Side-chain preferences of an antibody Fv modelled against glycine cleavage system H protein

The starting design is an antibody Fv whose heavy and light loops sit over a surface of short helices, strands and loops on glycine cleavage system H protein from Trichuris, shown here as what may be one domain. All structures and binding outcomes below come from computation, and none has been measured.

Target: MEKACTCPFRAKRLYTDKHEWVLINGQEGTVGISDYAQEALGELVYVQLPEVGTSLKQFAESCVVESVKAASDVYSPVSGTVTEVNNSLEETPSLVNKSCLDNGSTLLAKGWLYKLKLSEPSELEKLLDETKYERLVEKLRADE

Starting design: VH: QVQLVQSGAEVKKPGSSVKVSCKASGYTITNKLMHWVRQAPGQGLEWIGYILLSIGLIEYNQKFKDKATITADESTNTAYMELSSLRSEDTAVYYCARLNGPLNYWGQGTLVTVSS VL: DIQMTQSPSTLSASVGDRVTITCSASSSVNEVHWYQQKPGKAPKLLIYTTSNLQSGVPARFSGSGSGTEFTLTISSLQPDDFATYYCHQWGSTSATFGQGTKVEVK

Here is the predicted structure of the unmutated complex.
């Protein structure tokens, strides 16, 4: 059974209850939105990314993602300074909708939004692990 | 109330290894970061790494990546740090710590002395 | 990697003096934390997240700053304040703590 973004994603992600994720590697975090969020929005037509060098606070607005039916703010899962943005999204916003890893690799999906250098690792304690996030999504789907 | 109690001082020969323990009481370490920091005699503080046990996340200062191994045991509420291939430069006081804003707690420190 | 410089490295002062310690970064960092350490003791947190005073720390301690420059100020030095002070931040992979500032009796 294949679904959008059903690739085995072996890297461990931490989640907000607003459907953002962060993947930690050293002192770097890579940020994106979950499969549930991209499904709810539909195909994206616009992404507003933060400027490199911007200081973000945990749970502050960092991006805007927009489909033909909705726009949504993206909230940063962690505080940090933006080091890189996914410039491919300016030309191809729908890469966010296709965030699955291609070949079973632990490499990140091409649908990530930005990377930052963490300023406070203790903020990870406030995020949901994959198991808790999956339970949140199960409850949301049951209520749909 | 919150207390981090570390294992006692160690005297080791070059080339050996040592495992320092840090038992937490007053809170559960499972979903909280536990940090390790060292201080060589007369020197400043150096961050070694942290563990977030609940998701198996362990991050190291690159300097210590091949020197230190951080683990934890949820059932005993205890974190561990093992130092391998000890050299005289590894002589230091080693601390475990919780570093989360005002939630700031340090173990008493463990002196590891490496001498021939 | 971000270079961290704490200055001064050593400061001679008298009781009653206003003491200012700086922590400078080669690139912007979001926030710093300040610690006091006395010989044979673990570090003690004074200021977290740049400017928040830890519970139980006297009001003569304050912190400020943003970007690349952060300061710890002791408005009127007391005998208990002779110690070494460290800034701490996560923006440098090689040195998350500053090298320390020893405040000693003039």
């Amino acid at each position: 059974m294949e679904k959008a973004c059903t690739c085995p994603f072996r890297a461990k992600r931490l989640y907000t209850d607003k459907h953002e994720w962060v993947l930690i590697n050293g002192q770097e975090g890579t940020v994106g939105i979950s499969d549930y969020a991209q499904e709810a929005l539909g195909e994206l037509v616009y992404v507003q990314l933060p400027e490199v060098g911007t200081s973000l606070k945990q749970f502050a607005e960092s991006c805007v993602v927009e489909s033909v039916k909705a726009a949504s703010d993206v909230y940063s899962p962690v505080s940090g300074t933006v080091t890189e943005v996914n410039n491919s999204l300016e030309e191809t916003p729908s890469l966010v909708n296709k965030s699955c890893l291609d070949n079973g690799s632990t490499l990140l999906a091409k649908g990530w939004l930005y990377k930052l250098k963490l300023s406070e690792p203790s903020e990870l304690e406030k995020l949901l692990d994959e198991t808790k996030y999956e339970r949140l999504v199960e409850k949301l789907r049951a209520d749909e | 109330q919150v207390q981090l109690v570390q294992s006692g001082a160690e005297v080791k020969k070059p080339g050996s290894s040592v495992k320092v323990s840090c038992k937490a009481s007053g809170y559960t370490i499972t979903n909280k970061l536990m940090h390790w920091v060292r201080q060589a005699p007369g020197q400043g503080l150096e961050w070694i790494g942290y563990i977030l046990l609940s998701i198996g996340l362990i991050e190291y200062n690159q300097k210590f990546k091949d020197k230190a191994t951080i683990t934890a045991d949820e059932s005993t509420n205890t974190a561990y740090m093992e130092l391998s291939s000890l050299r005289s430069e590894d002589t230091a006081v080693y601390y475990c710590a919780r570093l989360n804003g005002p939630l700031n707690y340090w173990g008493q420190g463990t002196l590891v002395t490496v001498s021939s | 990697d971000i270079q961290m410089t704490q200055s001064p490295s050593t400061l001679s002062a008298s009781v009653g003096d206003r003491v200012t310690i700086t922590c400078s970064a080669s690139s912007s960092v979001n926030e710093v934390h300040w610690y006091q350490q006395k010989p044979g003791k673990a570090p003690k947190l004074l200021i977290y997240t740049t400017s928040n005073l830890q519970s139980g720390v006297p009001a003569r301690f304050s912190g400020s700053g943003s970007g690349t420059e952060f300061t710890l100020t002791i408005s009127s030095l007391q005998p208990d304040d002779f110690a070494t002070y460290y800034c701490h931040q996560w923006g440098s992979t090689s040195a998350t703590f500053g090298q320390g500032t020893k405040v000693e009796v003039k």

Numbering is sequential along each chain, and residues not labelled heavy or light belong to the target. Heavy K32, L33, R98 and N100 gather around helical E125, while heavy L33 and Y50 rest on P121. Heavy L52 touches L124, and heavy I55 reaches K12 and L14. Light W90 lies across S119, E120 and P121.

Trial 1 makes heavy G56A in CDR-H2, and the modelled interaction is essentially unchanged. Glycine only grazes K12, and alanine finds no lasting partner, so the added methyl appears to have little to do. The starting design is retained.

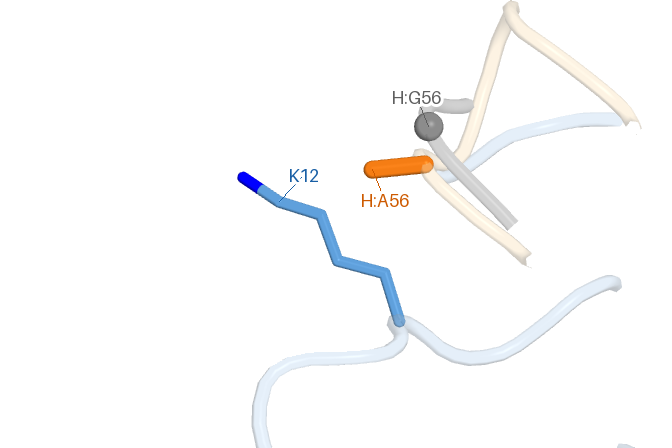
Heavy G56A near target K12, with the old side chain gray, the new one orange and the target blue. The close-ups each come from a single predicted structure, whose polar contacts are dashed; a bond that most other predictions lack is treated as absent in the text.

Trial 2, heavy R98G/N100L in CDR-H3, is expected to reduce affinity. Glycine gives up the salt bridge to E125. Leucine still touches E125 and bonds to it through the backbone, but cannot make asparagine's side-chain hydrogen bonds to S122 and E125. New contacts elsewhere, including heavy N31 with D129, do not compensate. Stripping polar partners from a carboxylate is a plausible cost, although the substitutions cannot be separated. Neither is kept.

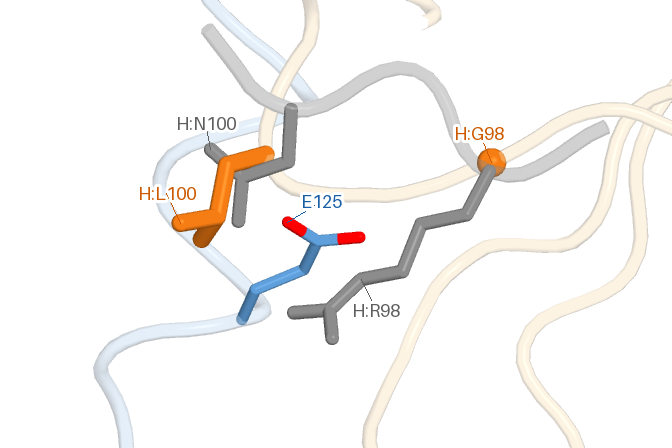
Heavy R98G/N100L beside target E125, with the old binder laid onto the new pose.

In trial 3, heavy L99M with light W90Q makes the modelled interaction stronger. Heavy L99 in CDR-H3 scarcely meets E120 and S122, whereas methionine forms a backbone hydrogen bond to S122. In CDR-L3, glutamine trades the tryptophan's packing for another hydrogen bond to that serine. The pose shifts, and heavy E59 loses its bond to the G26 backbone. Polar pairing may suit S122, but neither substitution can claim the gain alone. Both pass into the best design so far.

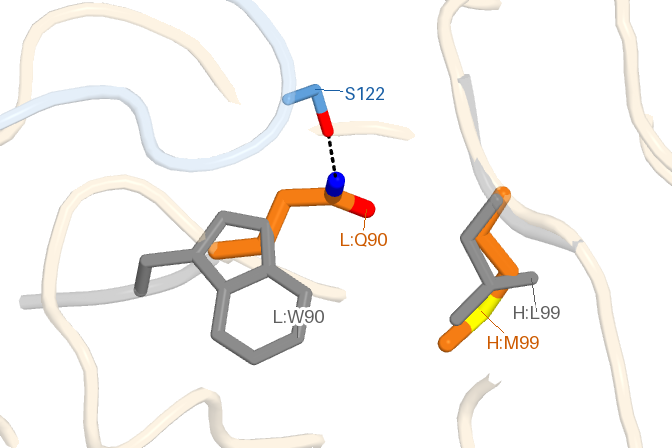
Heavy L99M and light W90Q around target S122, with the old binder laid onto the new pose.

Trial 4 adds light S92M in CDR-L3 and is superior by the score. Serine merely brushes S119, while methionine lies against I24, Q27, L118, S119 and P121. Its long, flexible, nonpolar side chain probably fills a space that serine leaves open. Nearby, light Q90 gains a hydrogen bond to E120 and packing against P121. This variant becomes the best design so far.

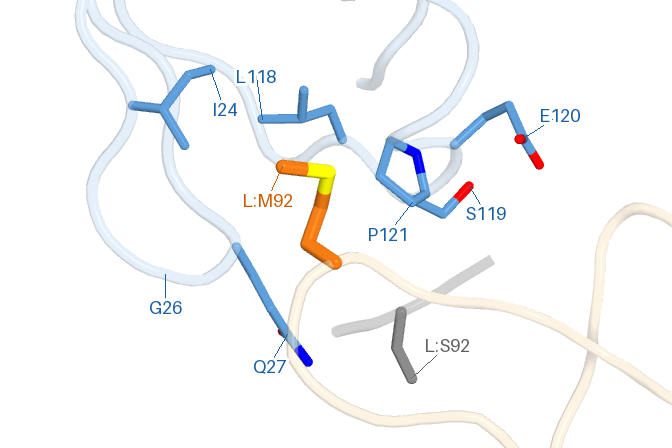
Light S92M among target I24, Q27, L118, S119 and P121.

With heavy Y50L and light N30D in trial 5, the modelled interaction gets much weaker. Leucine in CDR-H2 still touches P121, but lacks the flat ring that often pairs well with proline. Aspartate in CDR-L1 loses asparagine's hydrogen bond to S119 and only skims K57. The bond from light Q90 to E120 also disappears. Either substitution could be responsible, and both are dropped.

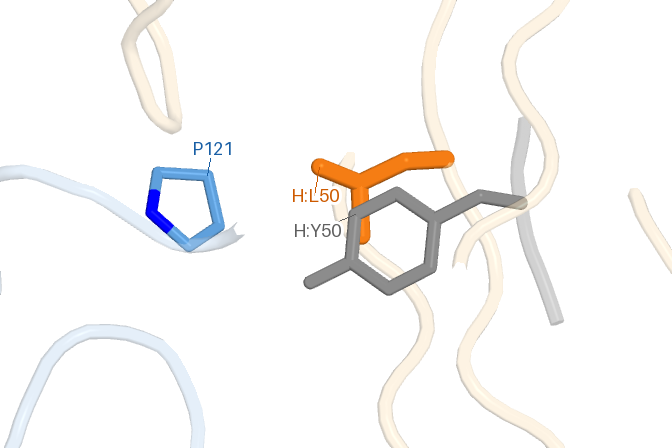
Heavy Y50L against target P121.

Trial 6 tests heavy I55F/R98M, which is expected to reduce affinity sharply. In CDR-H2, phenylalanine keeps isoleucine's contact with L14 and exchanges K12 for L124 and D129. Methionine in CDR-H3 makes no stable contact in place of the E125 salt bridge, and heavy M99 and light Q90 both lose their bonds to S122. The recurring loss of arginine suggests that its charge matters, though the bulky ring may also disturb the fit. The pair is discarded.

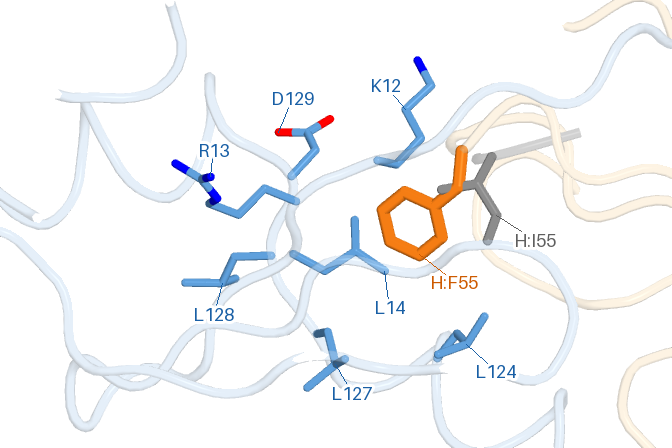
Heavy I55F near target K12, L14, L124 and D129.

Heavy M99D, the CDR-H3 substitution of trial 7, is far inferior by the score. The backbone bond to S122 is lost, and a negative charge arrives close to E120. Heavy R98 also loses its salt bridge to E125, although heavy K32 forms one instead. Repulsion between carboxylates is the likely cause, and methionine stays.

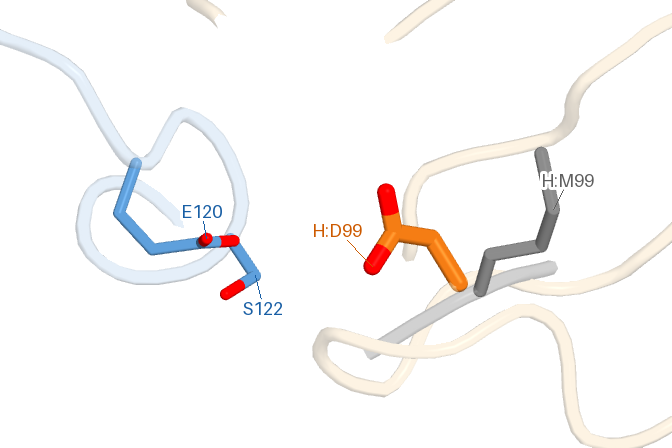
Heavy M99D beside target E120 and S122.

Trial 8 introduces light Q90H in CDR-L3 and leaves predicted affinity about level. Histidine preserves the hydrogen bond to E120, but not the bond to S122 or the packing against P121. The position seems to accept another polar side chain without needing every contact that glutamine makes. The best design so far keeps glutamine.

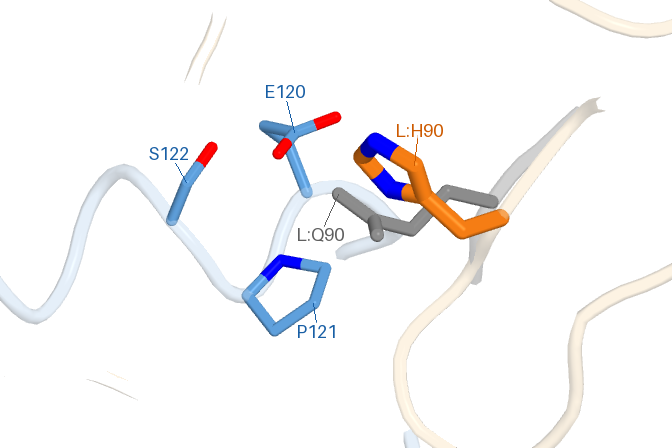
Light Q90H next to target E120, P121 and S122.

For heavy N31R/I55R in trial 9, the modelled interaction is far weaker. Beforehand, heavy N31 in CDR-H1 lightly touches E125 and K132, and heavy I55 in CDR-H2 rests on K12 and L14. The variant cannot be placed with confidence, so its contacts are unknown. Each arginine would bring positive charge near a target lysine, which offers a tentative explanation. Neither is carried forward.

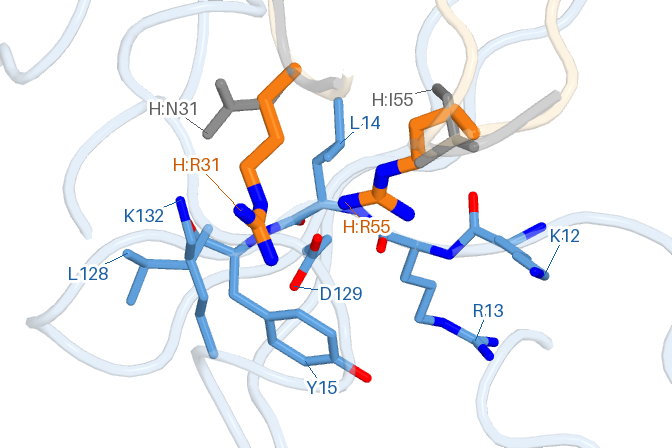
Heavy N31R/I55R near target K12, R13, L14 and K132, with the variant laid onto the earlier design's pose.

Trial 10 combines heavy Y50F with light N30Y and is inferior by the score. Phenylalanine in CDR-H2 retains the contact with P121 while lacking the hydroxyl. Tyrosine in CDR-L1 leans on S119 instead of hydrogen bonding to it. Light Q90 releases E120, and light M92 leaves I24 and S119. As in trial 5, the missing bond to S119 may contribute, but the heavy substitution again prevents a clean attribution. Both are set aside.

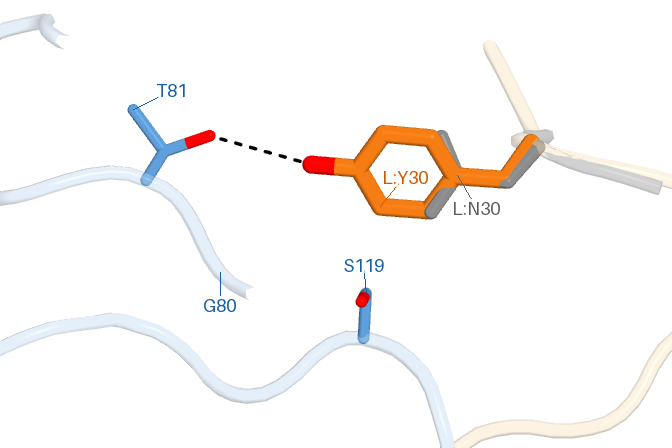
Light N30Y near target G80, T81 and S119.

A large reduction in affinity is expected from heavy L33Y/Y50D in trial 11. Both original residues cover P121, and heavy L33 in CDR-H1 also meets E125 through packing and a backbone bond. No reliable pose emerges for the variant. Tyrosine might crowd this spot, while aspartate in CDR-H2 would put a charge against a nonpolar ring. The best design so far stands.

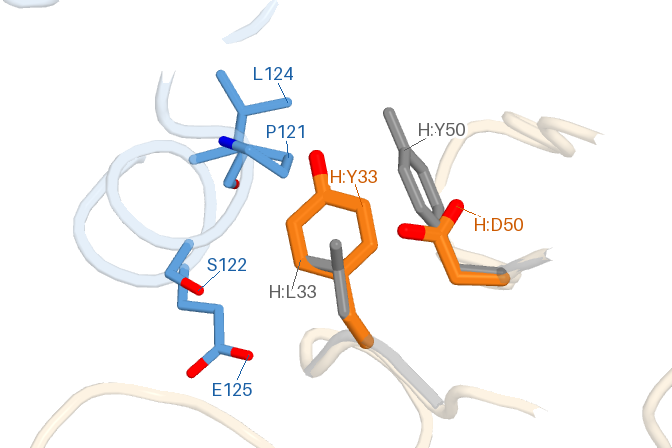
Heavy L33Y/Y50D near target P121, S122, L124 and E125, with the variant laid onto the earlier design's pose.

Trial 12 makes light E31S/G91P, and the modelled interaction weakens. Serine in CDR-L1 removes a negative charge near E120 without finding a partner. Proline in CDR-L3, like glycine, hardly touches S119 and P121. Hydrogen bonds vanish between heavy M99 and S122, light N30 and S119, and light Q90 and E120. Proline may constrain the loop enough to outweigh any relief of repulsion, but neither substitution is tested alone, and neither is kept.

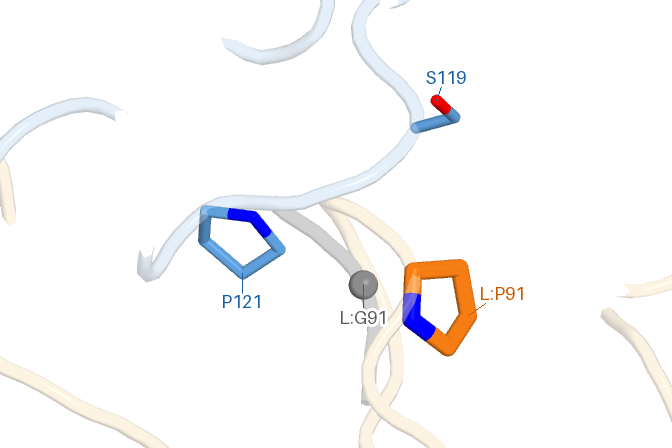
Light G91P beside target S119 and P121.

In trial 13, heavy L33I in CDR-H1 is comparable by the score. Isoleucine keeps the P121 contact and the backbone bond to E125, while no longer packing against that glutamate. Light Q90 also slips off P121. An aliphatic side chain of the same size appears sufficient, and leucine remains.

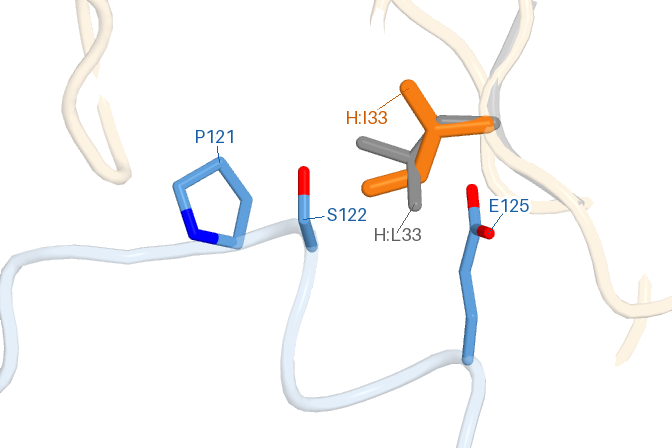
Heavy L33I near target P121, S122 and E125, with the old binder laid onto the new pose.

Trial 14 pairs heavy L33I with light T93I, and little change in affinity is expected. The heavy isoleucine behaves as before. In CDR-L3, the light isoleucine extends threonine's contact with G26 to Q27, while light M92 loses I24 and light Q90 again loses P121. Extra nonpolar surface beside this target loop seems to bring no net benefit, and the pair is not adopted.

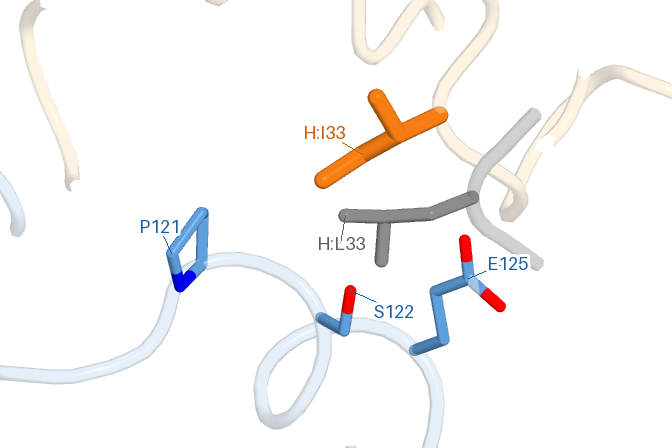
Heavy L33I beside target P121, S122 and E125.

Heavy L52R in CDR-H2, tested in trial 15, makes the modelled interaction much weaker. Leucine packs against L124, whereas arginine touches L14 and hydrogen bonds to the L124 backbone. Light Q90 and M92 lose contacts too, but the same losses are tolerated in trial 14. The likelier cost is exchanging a leucine pairing for a charge in nonpolar surroundings, and leucine is retained.

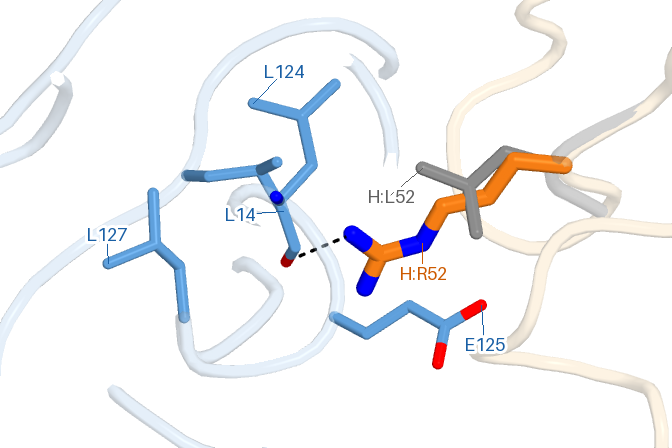
Heavy L52R near target L14, L124 and E125.

The best design overall is that of trial 4, carrying heavy L99M and light W90Q/S92M. It is far superior to the start by the score, and its interface is predicted with confidence.

Final design: VH: QVQLVQSGAEVKKPGSSVKVSCKASGYTITNKLMHWVRQAPGQGLEWIGYILLSIGLIEYNQKFKDKATITADESTNTAYMELSSLRSEDTAVYYCARMNGPLNYWGQGTLVTVSS VL: DIQMTQSPSTLSASVGDRVTITCSASSSVNEVHWYQQKPGKAPKLLIYTTSNLQSGVPARFSGSGSGTEFTLTISSLQPDDFATYYCHQQGMTSATFGQGTKVEVK

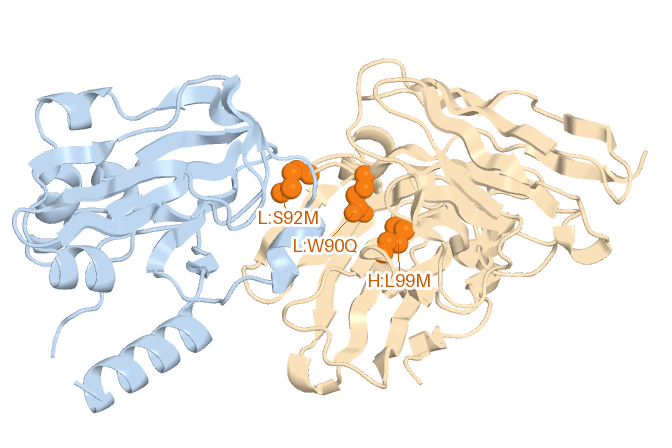
The whole final complex, with the target pale blue, the binder pale orange and the side chains that differ from the start as orange spheres.

For this target, the predictions favor nonpolar cover around polar contacts with the stretch from S119 to E125. The clearest preferences come from single substitutions: methionine at light 92 to fill the space beside L118 and P121, leucine at heavy 52 against L124, and methionine over aspartate at heavy 99. Glutamine or histidine serves at light 90 to bond with E120, and leucine or isoleucine at heavy 33 to cover P121.

Paired substitutions lend less certain support to keeping heavy R98 and N100 around E125, heavy Y50 on P121, heavy I55 on L14 and light N30 bonded to S119. The predictions argue against adding negative charge near E120 or arginine at heavy 52 and, more tentatively, against arginines near K12 and K132 or proline at light 91.